# Substitutions in a minibinder against an Enterobacteriaceae acetyltransferase

The target is an acetyltransferase from Enterobacteriaceae.

Target sequence: MRVAVINAQPVGFISRIEHYIDMLFVDPEYTRRGVASALLIPLIKSESELTVDASITAKPFFERYGFQTVKQQRVECRGAWFTNFSMRYKPQH

Starting minibinder: SLRLVLGFIRELVTILNFFIDTVALSGDLKILKIIAKAFKETLEKAQKEIQKESGPEAEAMKQAIQLFSNFYNKFVEKYN

Modelled complex:
């Protein structure tokens, strides 16, 4: 797990299991300061392939970094149903 | 165990992403209340379990839990 800190405050973090990004979160008050990009870019540079399950609102961010949707899926949480997207990054070359 | 804490943190990310989607798309208060309760319960479990742990991995998890606690207080608590 890698944590981003600004002014001694944690503002975001990323975690992975092998090639799967199991967690990425950034404080909404810091979304325009490049925190999510700073957390993700090192993984893109070090890995030949990455996968993630992205929420609807997170999907455009991953698309900007070259992830493509593999499938749309429905996920149950506490009796409610939500949509997320299985996405994959693989370098062009 | 650190594995148990990591599981609670992963669940919190999932719940939080669904919260953000719900606010952005529908604003459905019934769903927001379900999510807010689930977030609070899981956060409390993570906070309790992390107190049993130490070391550099535990410190990173403590920072993630603090971030979720701050987010809960600012954005989520009002739906409980």

Nothing was measured in the laboratory; all structures and changes in binding are computed predictions.

## 1. Positions 11, 31 and 68

The binder receives aspartate in place of Glu11, tyrosine in place of Ile31 and tyrosine in place of Phe68. The result is expected to be a far weaker binder, so the starting sequence remains the working design.

Originally, binder Glu11 forms a salt bridge with target Arg78, Ile31 rests against target Phe82, and Phe68 lies against target Phe13 and Phe25. The variant cannot be placed reliably on the target, so its contacts are unknown. A shorter acid may reach the arginine poorly, and a tyrosine may crowd a hydrophobic site, but no single substitution can be blamed.

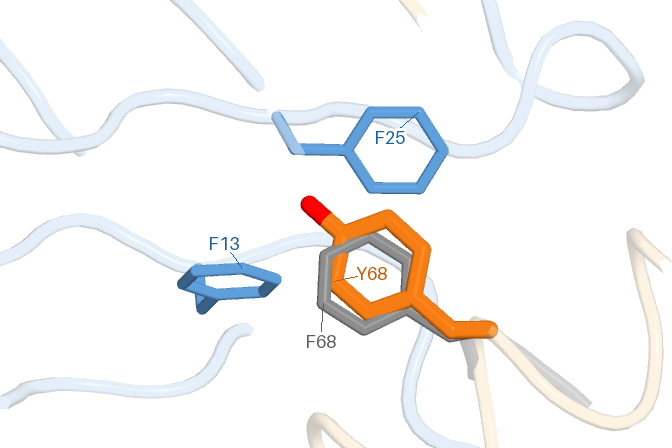
Tyrosine (orange) in place of binder Phe68 (gray), with target Phe13 and Phe25 (blue). Each close-up shows one of several predicted models, with close polar atoms joined by dashes; a bond that most other predictions lack is treated as absent in the text.

## 2. Positions 16 and 68

With phenylalanine in place of Leu16 and tyrosine in place of Phe68, predicted affinity is about the same, and neither is kept.

Binder Phe16 retains the leucine's contact with target Phe25 and extends to Pro28, while binder Tyr68 still meets target Phe13 and Phe25. Elsewhere, binder Gln63 loses target Val3 and binder Leu67 loses target Phe13. Since Tyr68 is tolerated here, the large loss in trial 1 more likely involves position 11 or 31.

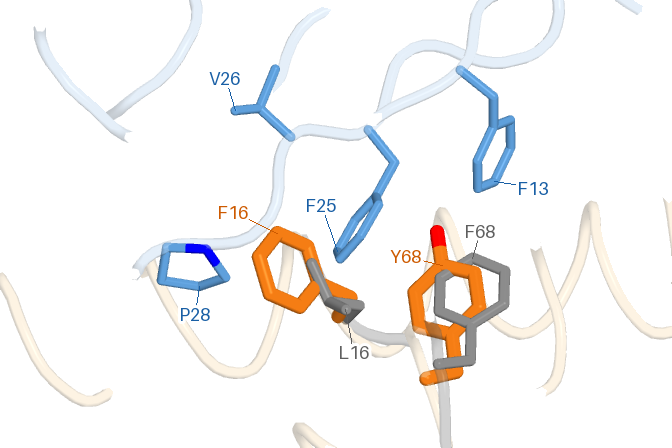
Tyrosine in place of binder Phe68 and phenylalanine in place of Leu16, with target Phe13, Phe25 and Pro28.

## 3. Positions 35 and 64

This trial puts leucine in place of Ile35 and isoleucine in place of Ala64. The pair is expected to enhance affinity and enters the working design.

Binder position 35 contacts target Phe82 with either side chain. At position 64, alanine touches target Met1 and Phe13, and the larger isoleucine also reaches target Val3, although binder Ile9 loses target Met1. Fuller occupation of this hydrophobic patch is a plausible explanation, but the substitutions are not tested separately.

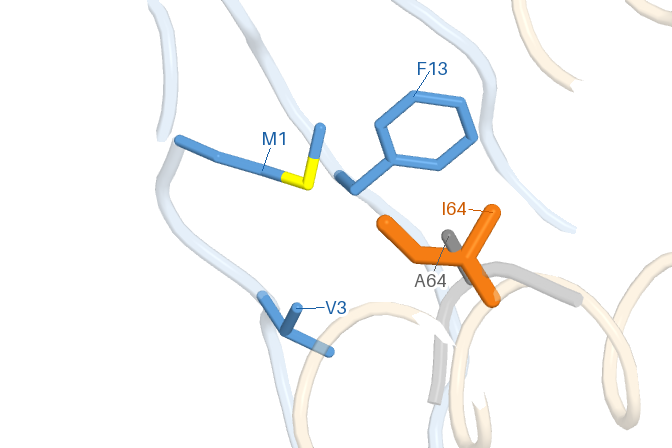
Isoleucine in place of binder Ala64, with target Met1, Val3 and Phe13.

## 4. Positions 6, 24 and 63

The variant carries lysine in place of Leu6, glutamate in place of Ala24 and leucine in place of Gln63. Little change in affinity is expected, and the working design stands.

Binder Lys6 lies along target Met1 and Met23, which the leucine only grazes, and binder Met61 also gains contact with Met1. Binder position 24 stays at the fringe of target Thr57, and Leu63 meets target Val3 and Pro10 as the glutamine does. The added contacts bring no evident benefit.

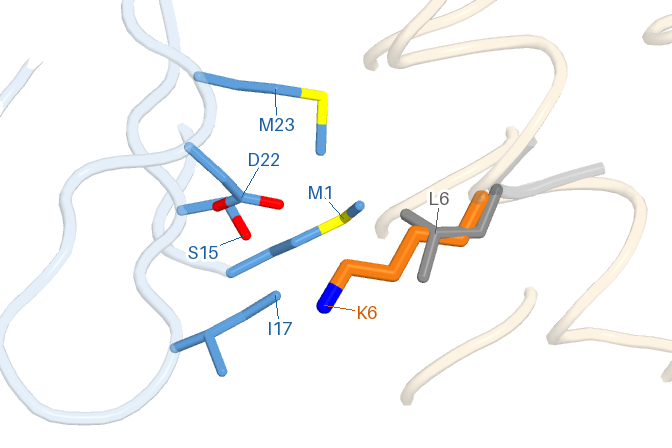
Lysine in place of binder Leu6, with target Met1, Asp22 and Met23.

## 5. Positions 24 and 67

Tyrosine in place of Ala24, together with threonine in place of Leu67, is expected to reduce affinity. Both are set aside.

Binder Tyr24 makes fuller contact with target Thr57 than alanine does. However, binder Leu67 spans target Val11, Gly12, Phe25 and Asp27, whereas threonine gives up Val11 and Gly12. The smaller, more polar side chain may leave this strand surface poorly covered, though a cost from the tyrosine cannot be excluded.

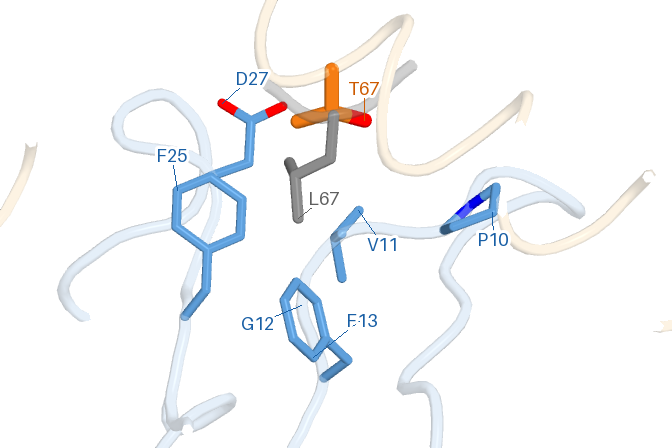
Threonine in place of binder Leu67, with target Val11, Gly12, Phe25 and Asp27.

## 6. Positions 16, 63 and 75

Here the binder has isoleucine in place of Leu16, leucine in place of Gln63 and tryptophan in place of Phe75. It is expected to be a stronger binder and becomes the working design.

Binder Ile16 stays against target Phe25. Leu63 offers a nonpolar surface to the glutamine's partners, target Val3 and Pro10. Trp75 skims target Pro28, as the phenylalanine does, and also approaches Glu29. Binder Gln66 gains target Pro10, while binder Asp21 loses target Ser55. Leu63 gives no evident gain in trial 4, so the other substitutions or the combination may matter; these modest contact changes do not settle which.

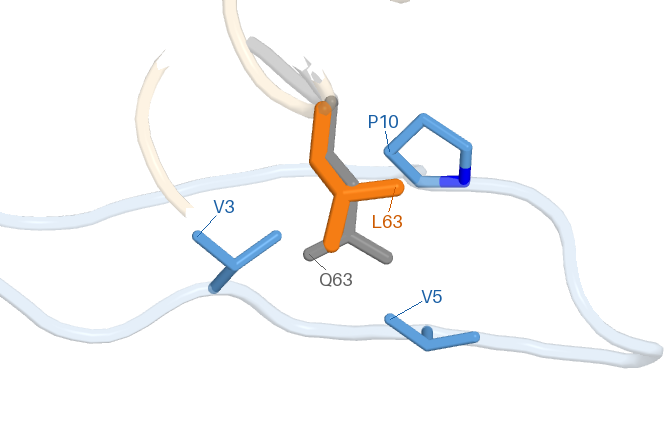
Leucine in place of binder Gln63, with target Val3, Val5 and Pro10.

## 7. Positions 70 and 74

Glutamine in place of Asn70 and asparagine in place of Lys74 leave expected affinity essentially unchanged and are not retained.

The longer binder Gln70 forms a hydrogen bond with target Gln9, which the asparagine scarcely reaches. Meanwhile, binder Asn74 gives up the lysine's salt bridge and close contact with target Glu29. The gain and loss may offset each other, or both may be minor.

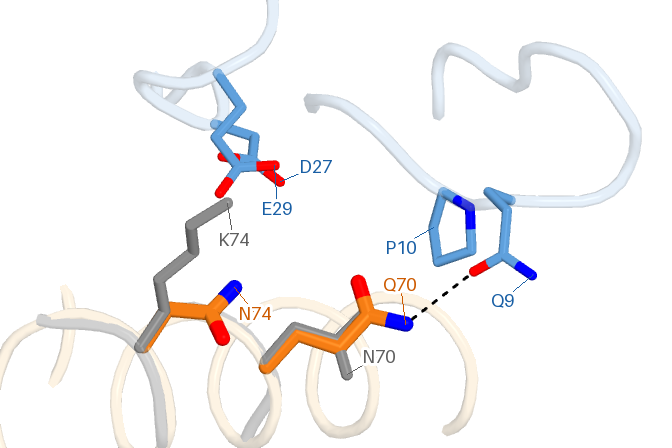
Glutamine in place of binder Asn70 and asparagine in place of Lys74, with target Gln9, Asp27 and Glu29.

## 8. Positions 10 and 18

The substitutions are methionine in place of Arg10 and glycine in place of Phe18. This variant is expected to bind about as well as the working design and does not replace it.

Binder Met10 keeps contact with target Met23 but cannot form the salt bridge to target Asp22. Gly18 abandons the ring's contacts with target Val75 and Cys77 and hardly meets Phe82, while binder Thr14 picks up Cys77. That so much can be removed suggests that neither original side chain is essential.

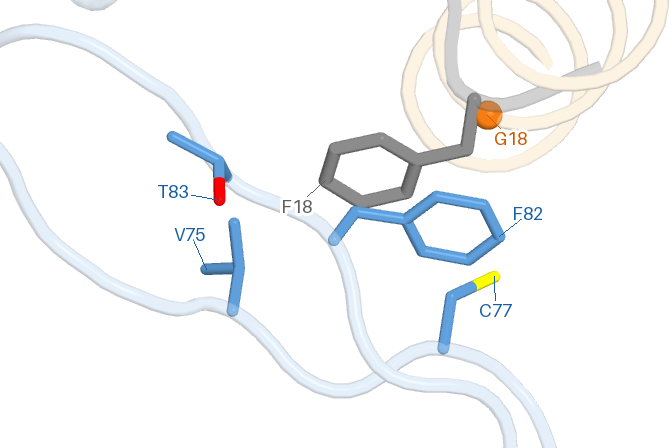
Glycine in place of binder Phe18, with target Val75, Cys77 and Phe82.

## 9. Positions 64 and 67

With valine in place of Ile64 and isoleucine in place of Leu67, no appreciable change in affinity is predicted. The working design is unaltered.

Binder Val64 holds target Met1 and Phe13 but falls short of Val3. Binder Ile67 covers target Pro10, Val11, Gly12 and Phe25, as leucine does. Unlike the threonine in trial 5, it preserves both the nonpolar character and the strand contacts, which may explain why it is tolerated.

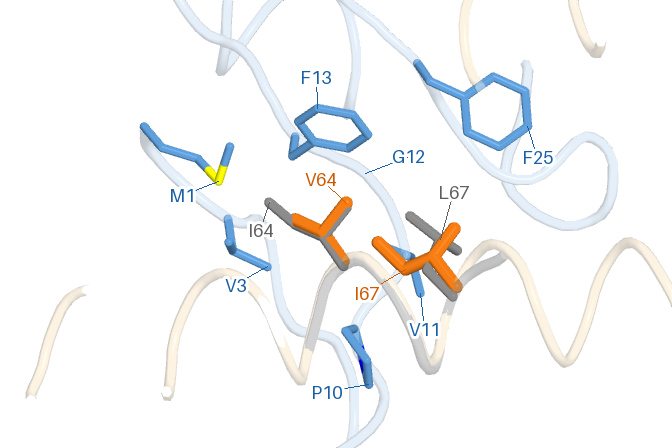
Isoleucine in place of binder Leu67 and valine in place of Ile64, with target Met1, Val3, Val11, Phe13 and Phe25.

## 10. Positions 63 and 68

This trial combines tyrosine in place of Leu63 with leucine in place of Phe68. Expected binding is comparable, and neither substitution is carried forward.

Binder Tyr63 retains target Pro10 but loses Val3, and binder Leu68 still reaches target Phe13 and Phe25. Binder Asp21 regains target Ser55, Glu41 forms a salt bridge with target Arg78, and Gln66 loses target Pro10. Position 68 apparently does not require an aromatic ring.

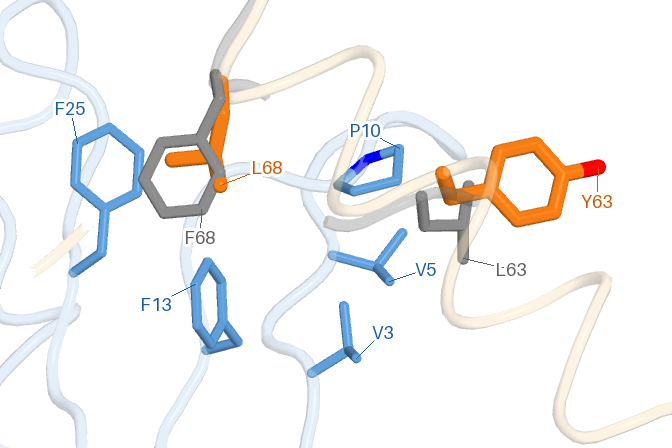
Leucine in place of binder Phe68 and tyrosine in place of Leu63, with target Val3, Pro10, Phe13 and Phe25.

## 11. Positions 16 and 18

Alanine in place of Ile16 is paired with asparagine in place of Phe18. Together they are expected to enhance affinity, and both join the working design.

Binder Ala16 still touches target Phe25, while Asn18 keeps target Phe82 but releases Val75 and Cys77. Binder Lys74 gains a salt bridge with target Asp27 and sits less closely against Glu29, and binder Asn17 loosens from target Ser55. The contacts do not readily explain the gain. Smaller side chains may let the first helix settle more comfortably, although the variant with Gly18 in trial 8 shows no such benefit.

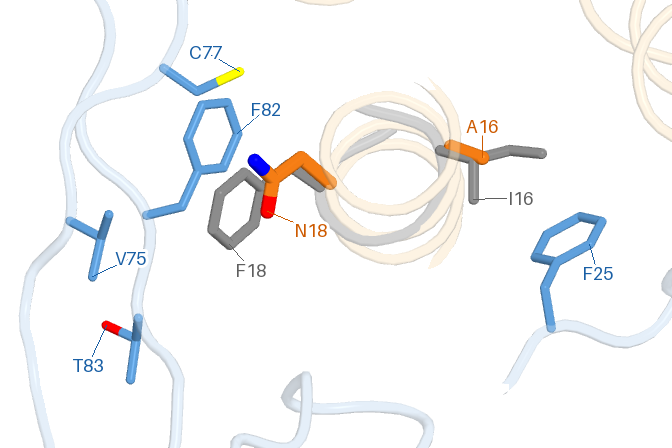
Asparagine in place of binder Phe18 and alanine in place of Ile16, with target Phe25, Val75, Cys77 and Phe82.

## 12. Positions 8 and 34

The binder receives methionine in place of Phe8 and glutamine in place of Ile34. Predicted affinity holds roughly level, so the working design stays.

Neither residue at binder position 8 contacts the target consistently, and both residues at position 34 only brush target Arg78. Binder Ile20 gains target Phe25 and binder Asn70 forms a hydrogen bond with target Gln9, without evident effect. The outcome fits the peripheral location of both substitutions.

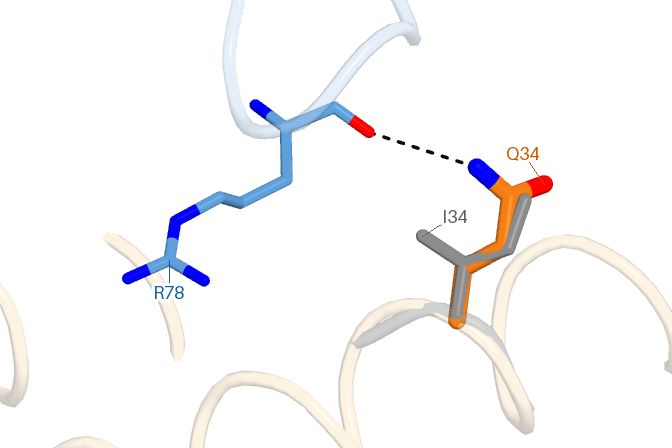
Glutamine in place of binder Ile34, with target Arg78.

## 13. Positions 17 and 68

A variant with histidine in place of Asn17 and leucine in place of Phe68 is expected to be neither a stronger nor a weaker binder, and is not adopted.

Binder Asn17 sits loosely near target Leu24, Phe25 and Ser55, whereas histidine forms a hydrogen bond with the Leu24 backbone and leans on Ser55. Binder Leu68 keeps target Phe25 but this time loses Phe13, and binder Val13 gains target Phe25. Gains on the first helix may balance the loss on the third.

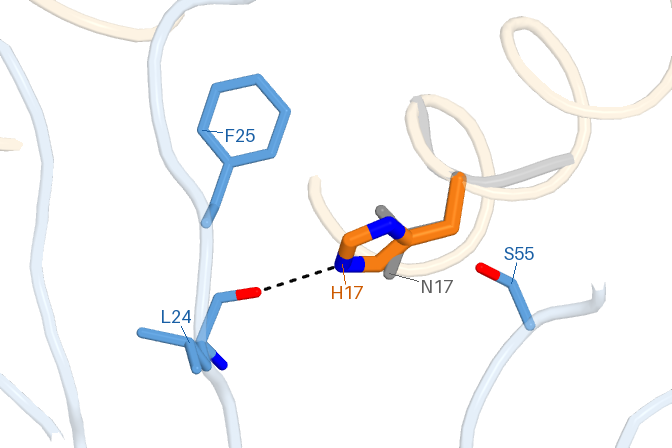
Histidine in place of binder Asn17, with target Leu24, Phe25 and Ser55.

## 14. Positions 42, 67 and 71

This trial introduces glutamate in place of Thr42, valine in place of Leu67 and lysine in place of Phe71. The variant is expected to be a weaker binder and is dropped.

Binder Glu42 turns a hydrogen bond with target Arg78 into a salt bridge. Val67 keeps most of the leucine's partners but loses target Phe13. Lys71 exchanges the ring's contacts with target Phe25 and Pro28 for salt bridges to target Asp27 and Glu29, while binder Lys74 loses its own bridge to Asp27. Exposed charge pairs compete with water and may not repay the lost hydrophobic contact, though no substitution is isolated here.

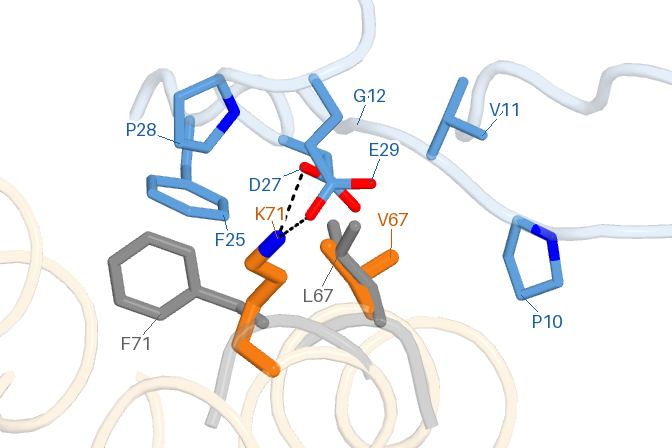
Valine in place of binder Leu67 and lysine in place of Phe71, with target Phe25, Asp27, Pro28 and Glu29.

## 15. Positions 21 and 64

Asparagine in place of Asp21 and leucine in place of Ile64 have little expected effect on affinity. Neither is kept.

Binder Asp21 forms hydrogen bonds with the backbone of target Ile56 and Thr57 and with the Thr57 side chain. Asparagine preserves those to Thr57 but loses Ile56, which suggests that the charge is dispensable. Binder Leu64 meets target Met1 and Phe13 without Val3. Nearby adjustments may compensate, including a hydrogen bond from binder Asn17 to the backbone of target Leu24.

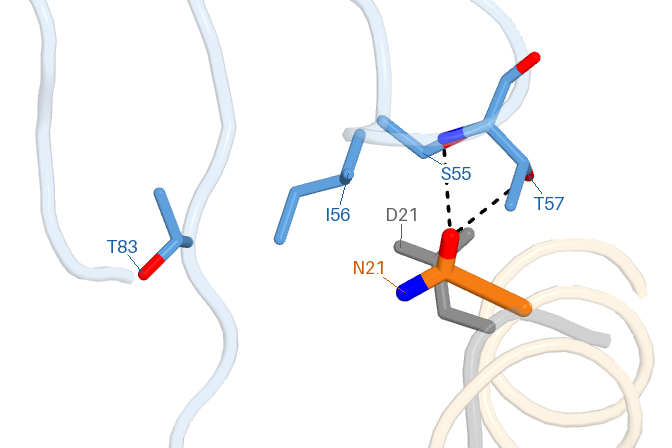
Asparagine in place of binder Asp21, with target Ser55, Ile56 and Thr57.

## 16. Positions 42 and 68

With glutamate in place of Thr42 and leucine in place of Phe68, affinity is expected to remain similar, and the working design is retained.

Binder Glu42 again replaces the hydrogen bond to target Arg78 with a salt bridge. Leu68 keeps target Phe25 and loses Phe13, while binder Val13, Gln66 and Leu67 gain contacts with target Phe25, Gln9 and Asp27, respectively. Tolerance of Glu42 here points to position 67 or 71 as the likelier cause of the loss in trial 14.

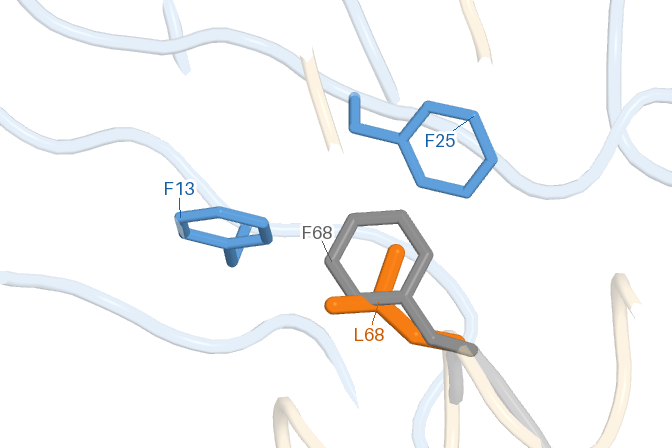
Leucine in place of binder Phe68, with target Phe13 and Phe25.

## Final design and interface preferences

The best design is that of trial 11, which is expected to be a far stronger binder than the start. It carries Ala16, Asn18, Leu35, Leu63, Ile64 and Trp75.

Final sequence: SLRLVLGFIRELVTIANNFIDTVALSGDLKILKILAKAFKETLEKAQKEIQKESGPEAEAMKLIIQLFSNFYNKWVEKYN

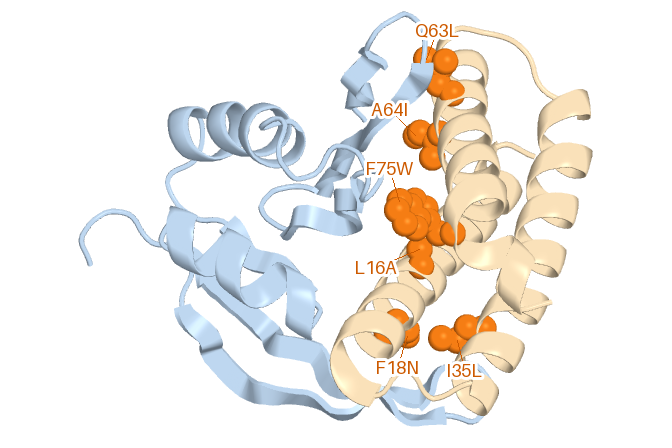
The final complex, with the target in pale blue, the binder in pale orange and side chains that differ from the start as orange spheres.

The predictions favor a hydrophobic face on the binder's third helix, laid over target Met1, Val3, Pro10 to Phe13, Phe25 and Pro28. This means an aliphatic residue larger than alanine at position 64, leucine or isoleucine at 67 and phenylalanine at 71, while 68 accepts phenylalanine, tyrosine or leucine. Binder Leu63 and Trp75 flank this face, and in the final structure the tryptophan rests against target Pro28 and Glu29 and forms a hydrogen bond with Asp27.

On the binder's first helix, the favored design pairs a small residue at 16 with asparagine at 18, and has aspartate at 21 bonding to target Thr57, where asparagine also serves. Binder Ile9 and Val13 cover target Phe13 and Met23 but are never varied. On the second helix, aliphatic residues at 31 and 35 meet target Phe82.

Because substitutions come in groups, the cautions are inferences. The predictions favor keeping binder Glu11 opposite target Arg78 and isoleucine at 31. They argue against shrinking position 67, making it polar, or trading the ring at 71 for a charge, even when new salt bridges result.